The target is a carboxymuconolactone decarboxylase family protein from Alcanivoracaceae.

Target sequence: MKARFDFYNASPDTMKAVFATQKVIDATGLEHRLVELVKLRASQINGCLFCMSMHAADARNRGIPNEVLDTLPGWHEAPWFSQRERAALAWTDHLTRLSDADHDDEALYRALADQFTEKECTDLTYVIGVINMLNRFGVGFRRAPD

Starting minibinder sequence: MTIAEKMRRMTQDELVRAFLEASGDPEAAKMAANHFMIIKPSEELLPAFLEYMLDEEEERERFLRLVQ

Predicted starting complex, target first:
């Protein structure tokens, strides 16, 4: 299946802004392992092959074991995610499936707030938003990994 | 030949070495090289790509000298 076109180079001004917003993620102070798990999980839910390939590679480069990455879709039952990571993954699933989500789920929010400060909740939500935005480009224009 | 065109002719190992010499960070260098191979930014987009991959202006200047 061929890509529809090269969106990176079709609109350089848009993609410059996209790179700038991705740079903000590095400045949040959220731990790298958490960020990579969130990016990969959102990409799995949205079926973005391009983003899955990129972020699985980035996660391995950061030393996340293959067993962890292979079982990420089953994170609910997996014992090797911390309570903080589980809260972030739950938040990721919730906001990625946003139109299907119970927006008044107080137990979900409380689990997040127990693990993350208000600043960190904001930053985590930003990471989720940014990866979901990128997933649109990858899925919409059929970008595939090399 | 533009810098973007020169980078597209480089192997992944050559890109990793150039990014490593520029940043001193092996993990970041591997990430930057992989992202370049996947994104292949044009000459117009390349400065923004390098700002994303290399935090400091001095690192970006060193990188450009190495590839030039």
């Amino acid at each position: 299946m061929k890509a529809r076109f090269d969106f990176y180079n079709a609109s350089p001004d848009t993609m410059k802004a996209v790179f700038a917003t991705q740079k903000v993620i590095d400045a949040t102070g959220l731990e790298h392992r958490l960020v990579e798990l969130v990016k990969l999980r959102a990409s799995q839910i949205n079926g973005c092959l391009f983003c899955m390939s990129m972020h699985a590679a980035d996660a391995r480069n950061r030393g996340i074991p293959n067993e962890v990455l292979d079982t990420l879709p089953g994170w609910h039952e997996a014992p090797w995610f911390s309570q903080r990571e589980r809260a972030a993954l739950a938040w990721t699933d919730h906001l990625t499936r946003l139109s299907d989500a119970d927006h008044d789920d107080e137990a979900l929010y409380r689990a997040l707030a127990d693990q993350f400060t208000e600043k960190e909740c904001t930053d985590l939500t930003y990471v989720i938003g940014v990866i979901n935005m990128l997933n649109r480009f990858g899925v919409g224009f059929r970008r595939a990994p090399d | 030949m533009t810098i973007a065109e020169k980078m597209r002719r480089m192997t992944q190992d050559e890109l990793v070495r150039a990014f490593l010499e520029a940043s001193g960070d092996p993990e970041a260098a591997k990430m930057a090289a992989n992202h370049f191979m996947i994104i292949k930014p044009s000459e117009e987009l390349l400065p923004a790509f390098l700002e994303y991959m290399l935090d400091e202006e001095e690192e970006r200047e060193r990188f450009l000298r190495l590839v030039q």

All structures and binding effects described here are predicted by computation, and none has been measured.

What does E44Y + L54P do in the loops flanking the binder's fourth helix? The predicted effect is negative, so the starting design stays. Tyr44 still touches target Pro12 and gains a hydrogen bond to target Asp13, but gives up Glu44's salt bridge with target Lys16. Pro54 makes no lasting contact, and binder Asp55 loses its salt bridge with target Lys23. Either substitution could be responsible.

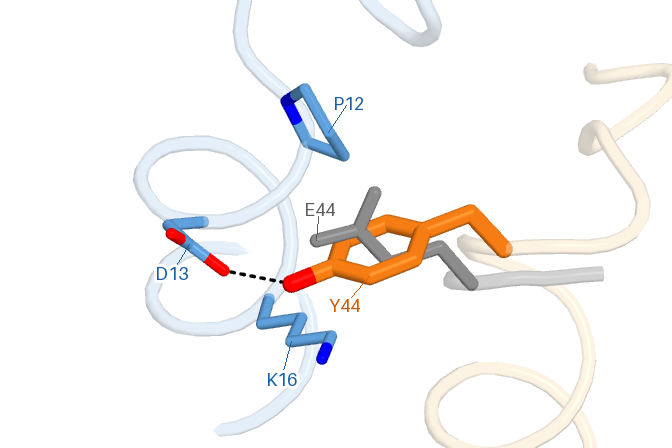
E44Y beside target Pro12, Asp13 and Lys16, with the old side chain gray, the new one orange and target residues blue. Only one of the repeated predictions is pictured each time, with dashes for its possible hydrogen bonds; some don't hold up in repeat predictions, and the text doesn't count them.

How does P41H fare in the loop after the binder's third helix? This design is expected to be a weaker binder than the start. Pro41 only grazes target Asn9, whereas the His41 backbone hydrogen-bonds to it. Bonds also form elsewhere, but binder Glu27, Ile39 and Lys40 lose their backbone bonds to target Asn61, Arg143 and Asn9, respectively. The rearrangement seems to cost more than it returns.

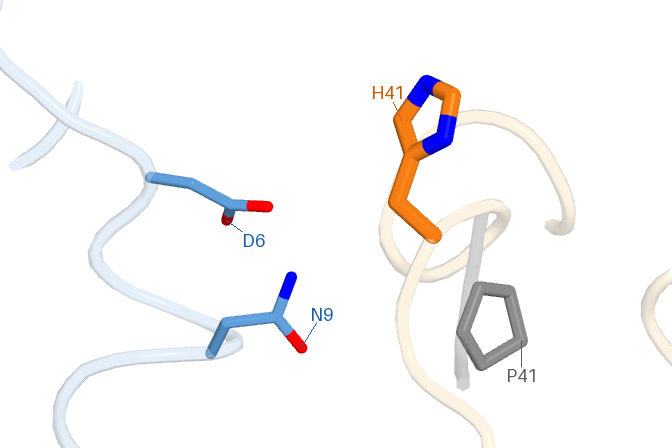
P41H near target Asp6 and Asn9, with the old binder laid onto the new pose.

What follows from I39V + L45S, in the third and fourth helices? The design is inferior by the score. Binder Ile39 and Leu45 both rest against target Tyr8 and Phe19, with Leu45 also reaching target Met15 and Lys16. Shrinking both and making one polar may leave this largely hydrophobic patch poorly covered, although the variant cannot be placed reliably enough to tell.

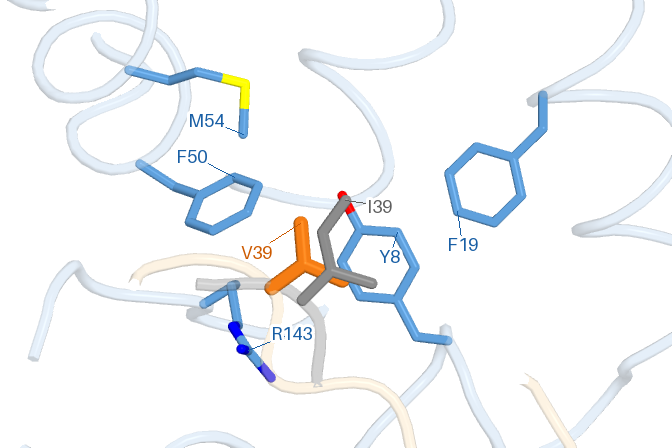
I39V with target Tyr8, Phe19, Phe50, Met54 and Arg143.

How does E27I + S42D, in the third helix and the following loop, compare with the start? The predicted effect is positive, making this the best design so far. Ile27 gives up a salt bridge with target Arg62 but still lies against it, and keeps the backbone bond to target Asn61. Asp42 retains the backbone bond to target Asn9 without serine's side-chain bond. These contacts do not explain the gain, and both substitutions carry forward.

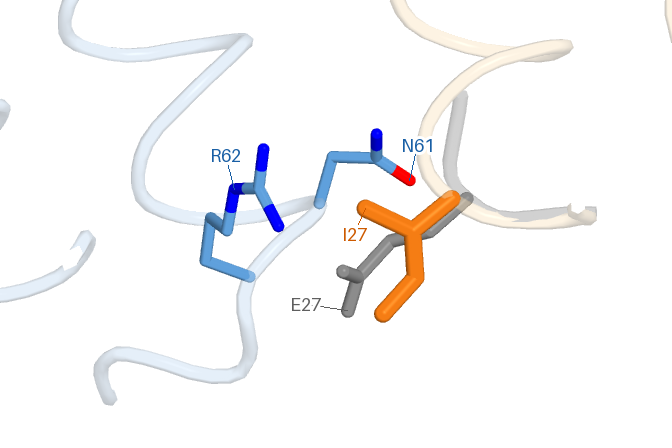
E27I beside target Asn61 and Arg62.

What happens with I27E + I39Q, both in the third helix? The design is expected to be a much weaker binder than the best design so far. Glu27 restores the salt bridge with target Arg62, while Gln39 touches target Tyr8, Phe19 and Met54 just as Ile39 does. Burying a polar amide among these hydrophobic groups is probably costly, though the reversal at position 27 may contribute.

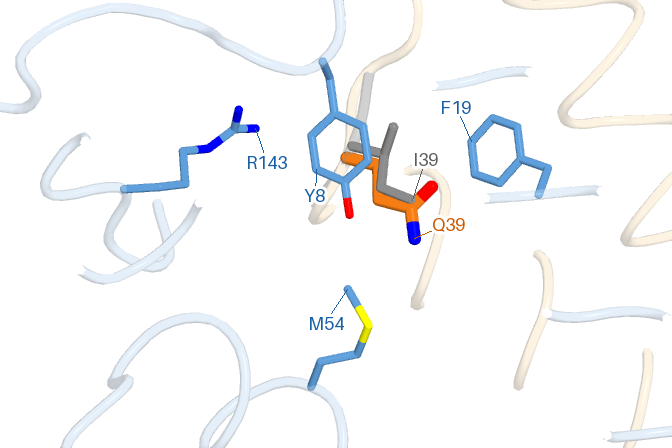
I39Q among target Tyr8, Phe19, Met54 and Arg143.

What does F49R do in the fourth helix? Its predicted effect is strongly negative. Binder Phe49 meets target Phe19 ring against ring, and with arginine there is no dependable model of the complex. A flexible, charged side chain is probably a poor replacement in this aromatic contact.

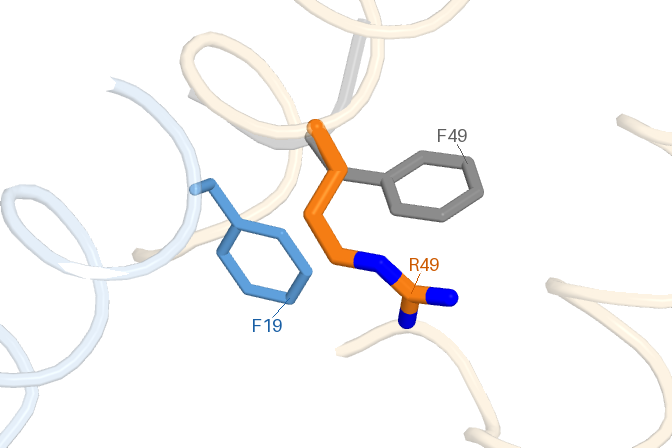
F49R next to target Phe19.

Where does L45V, also in the fourth helix, leave the design? It is about level by the score and is not adopted. Leu45 reaches target Tyr8, Met15, Lys16 and Phe19, while the shorter valine touches target Pro12 and Phe19. Binder Ala48 now meets that same Phe19, which may help make up for the smaller side chain.

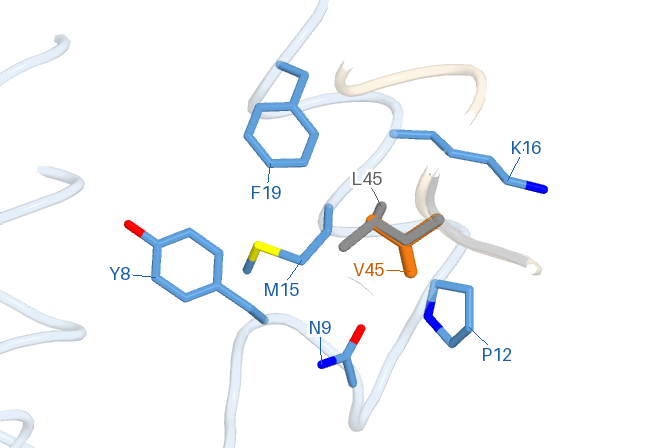
L45V with target Tyr8, Pro12, Met15, Lys16 and Phe19.

How does the design respond to M31E in the third helix? The predicted effect is roughly neutral, and Met31 stays. Like methionine, glutamate lies against target Asp58, but it brings two negative charges together while forming a salt bridge with target Arg62. The attraction and repulsion plausibly cancel.

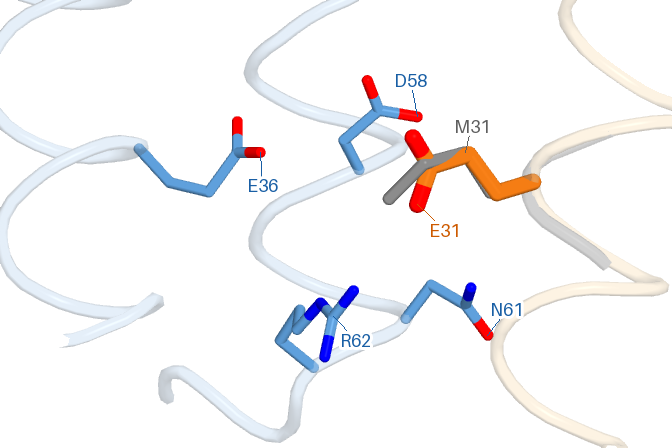
M31E near target Glu36, Asp58, Asn61 and Arg62.

What comes of reversing a loop charge with E44R? The design is expected to bind about as well as before, and Glu44 stays. Arginine keeps the contact with target Pro12, removes the like-charge pairing with target Asp13 and hydrogen-bonds to the backbone of target Asn9. These changes look helpful, but competition from water may leave them worth little.

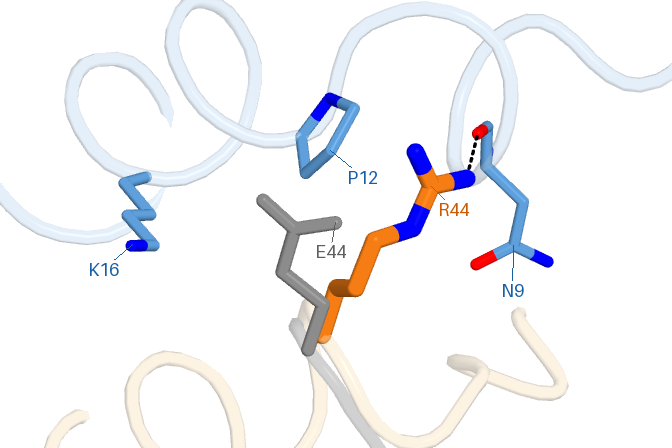
E44R beside target Asn9, Pro12 and Lys16.

What about M31F + E44Q at those same two positions? By the score there is little difference, so neither is kept. Phe31 takes over methionine's contact with target Asp58, and Gln44 stays against target Pro12 while removing the negative charge near target Asp13. Both positions appear to tolerate quite different side chains.

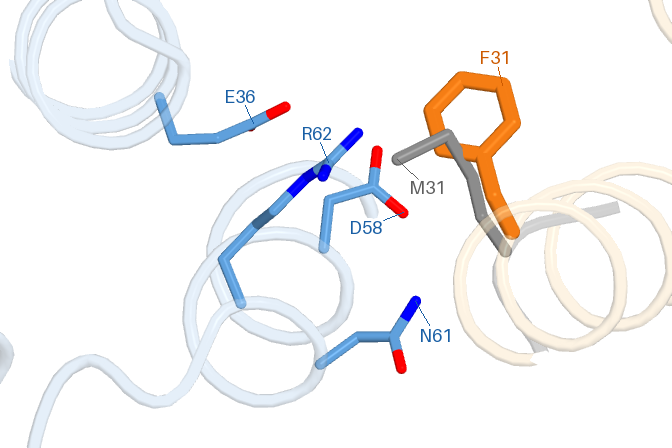
M31F near target Glu36, Asp58, Asn61 and Arg62.

How does L45V + A48Y fare in the fourth helix? It is expected to be a stronger binder and becomes the best design so far, with both substitutions carried forward. Val45 touches target Pro12 in place of leucine's broader patch, and Tyr48 lies against target Lys16, as alanine does. Since L45V alone changes little, the gain probably comes from tyrosine, alone or in concert with valine. Its ring could cover much more of the lysine's hydrocarbon stem than a methyl group can.

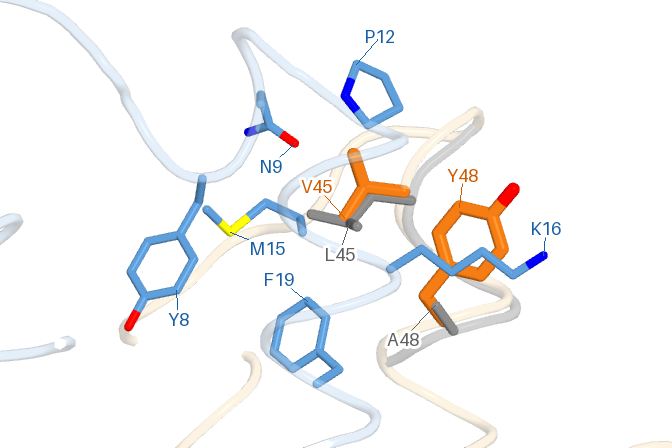
L45V + A48Y with target Tyr8, Pro12, Met15, Lys16 and Phe19.

What is the result of D42L + Y52N, in the loop before the fourth helix and in that helix itself? The predicted effect is negative. Leu42 preserves aspartate's contacts with target Asn9. Tyr52 spans target Phe19, Gln22 and Lys23, whereas Asn52 keeps the Phe19 contact and bonds to the Lys23 backbone. Losing the broad ring is a plausible cause, but the third helix also loses backbone bonds to the target, and the two substitutions are not tested separately.

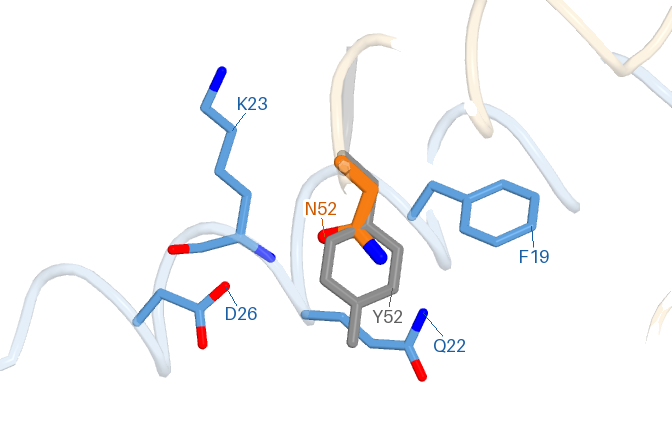
Y52N beside target Phe19, Gln22, Lys23 and Asp26.

What does F49A + Y52I do to the fourth helix? The design is inferior by the score. Both new residues still touch target Phe19, and Ile52 also reaches target Gln22 and Lys23. The partners are unchanged, but smaller side chains probably cover them less fully than two aromatic rings. Binder Asp55 also comes near target Asp26, which may add repulsion.

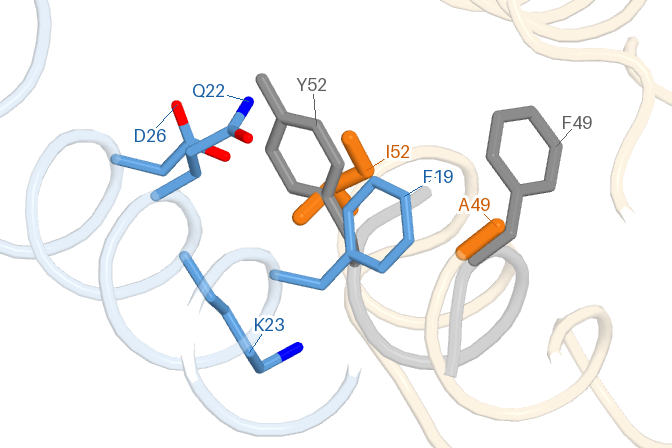
F49A + Y52I with target Phe19, Gln22, Lys23 and Asp26.

How does I27Q + E51Q, placing glutamine in the third and fourth helices, turn out? A weaker binder is expected. Gln27 keeps isoleucine's contacts and adds hydrogen bonds to target Arg62 and the backbone of target Asn61. Gln51 keeps the backbone bond to target Lys23 but removes a negative charge near it. The new bonds may not repay the cost of shedding water, or the lost charge may matter.

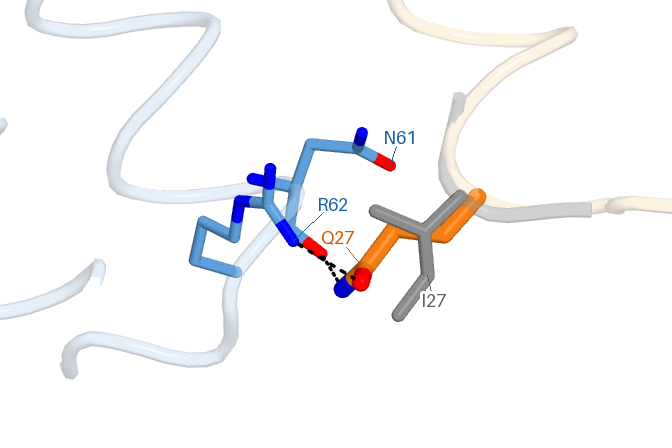
I27Q beside target Asn61 and Arg62.

What happens when the fourth helix carries F49S + Y52Q? This design is far inferior by the score. It removes the two binder rings that cover target Phe19, one of which also meets target Gln22 and Lys23. No trustworthy bound arrangement emerges, so the new contacts are unknown, but the result fits a preference for large, mostly nonpolar side chains here.

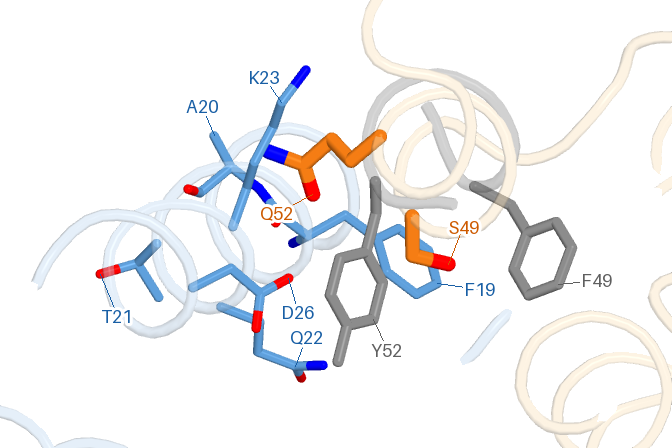
F49S + Y52Q laid onto the earlier design's pose, near target Phe19, Gln22, Lys23 and Asp26.

What does E51V + L54S do around the end of the fourth helix? Its predicted effect is negative. Val51 loses the backbone bond to target Lys23, while Ser54, like leucine, only brushes that lysine. Binder Tyr52 also loses contact with it, although binder Asp55 regains its salt bridge there. Looser packing around the lysine may explain the decline, but neither substitution can be singled out.

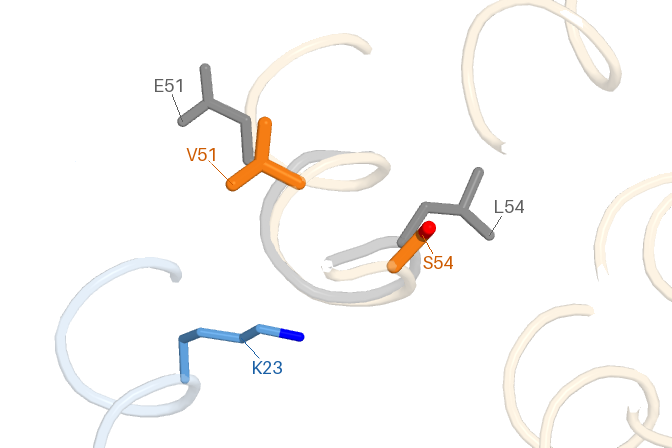
E51V + L54S around target Lys23.

How does I39D fare in the third helix? The design is expected to be a much weaker binder. Asp39 keeps the backbone bond to target Arg143 and hydrogen-bonds to target Tyr8, but loses isoleucine's packing against target Phe19 and Met54. A hydrogen bond probably cannot pay for putting a charge in this hydrophobic site, a reading consistent with the design containing Gln39.

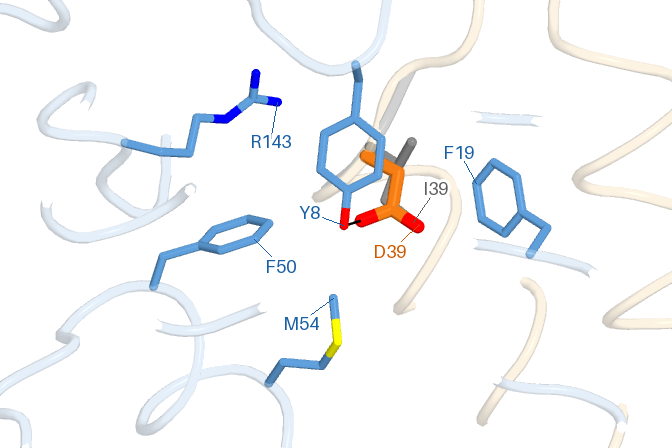
I39D among target Tyr8, Phe19, Phe50, Met54 and Arg143.

What does R8N change in the binder's first helix? The predicted effect is negligible, and Arg8 stays. Arginine makes only glancing contact with target Asn9, and asparagine has no consistent partner, so this position seems to contribute little.

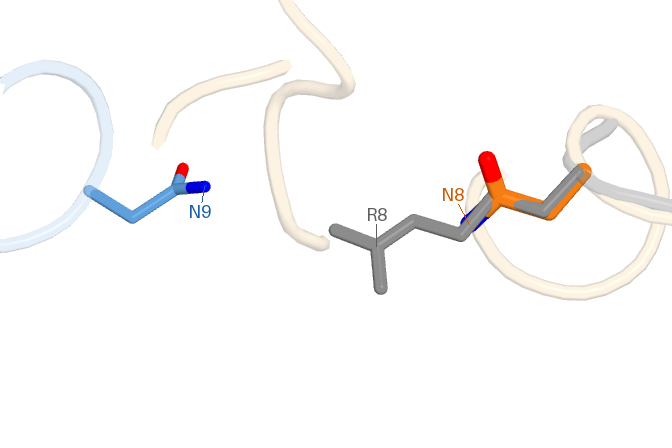
R8N near target Asn9.

What follows from I38H in the third helix? The design is superior by the score, and the substitution is kept. His38 preserves isoleucine's packing against target Phe50 and Met54 and its backbone bond to target Arg143, while adding hydrogen bonds to target Ser53 and the Met54 backbone. Binder Asn34 gains bonds to that backbone and to target Asp58, though binder Ile27 loses its bond to target Asn61. Histidine probably suits this site because its ring can both pack and satisfy nearby polar groups.

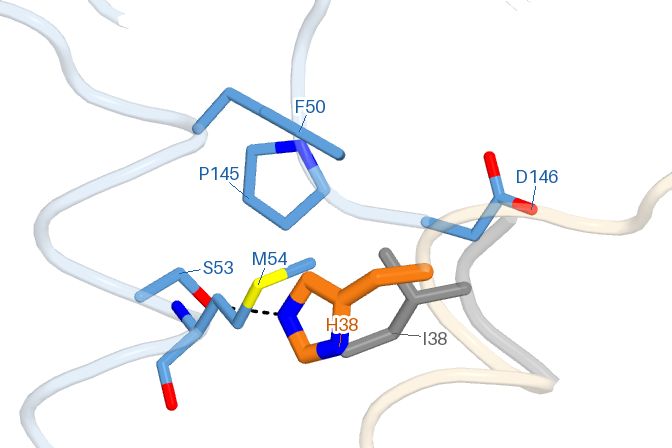
I38H with target Phe50, Ser53, Met54, Pro145 and Asp146.

The best design overall carries E27I + I38H + S42D + L45V + A48Y. It is expected to be a much stronger binder than the start, and its interface is modelled with confidence.

Final sequence: MTIAEKMRRMTQDELVRAFLEASGDPIAAKMAANHFMHIKPDEEVLPYFLEYMLDEEEERERFLRLVQ

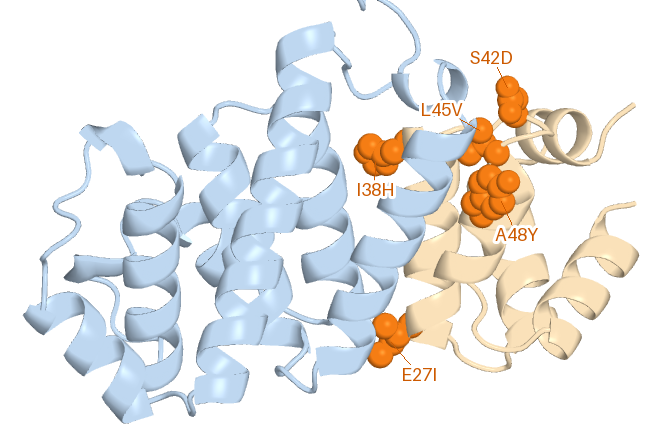
The whole final complex, with the target pale blue, the binder pale orange and side chains that differ from the start as orange spheres.

Against this target, the predictions favor a hydrophobic center: binder Ile39 against target Tyr8, Phe19 and Met54, with aromatic rings at binder positions 49 and 52 also covering that Phe19. Beside this center, they favor histidine at binder position 38, where it can pack and hydrogen-bond, and tyrosine at 48 against target Lys16, accompanied by valine at 45. Backbone bonds to target Asn9, Lys23 and Arg143 frame the interface, and binder Glu51 seems worth keeping, although it is only changed alongside other residues. Binder positions 8, 31 and 44 appear more permissive.

The predictions argue against charged residues at binder positions 39 and 49 and, less directly, against a polar residue at 39 or smaller replacements for the rings at 49 and 52. Extra hydrogen bonds alone do not reliably improve predicted binding, and they look most useful where the hydrophobic packing is preserved.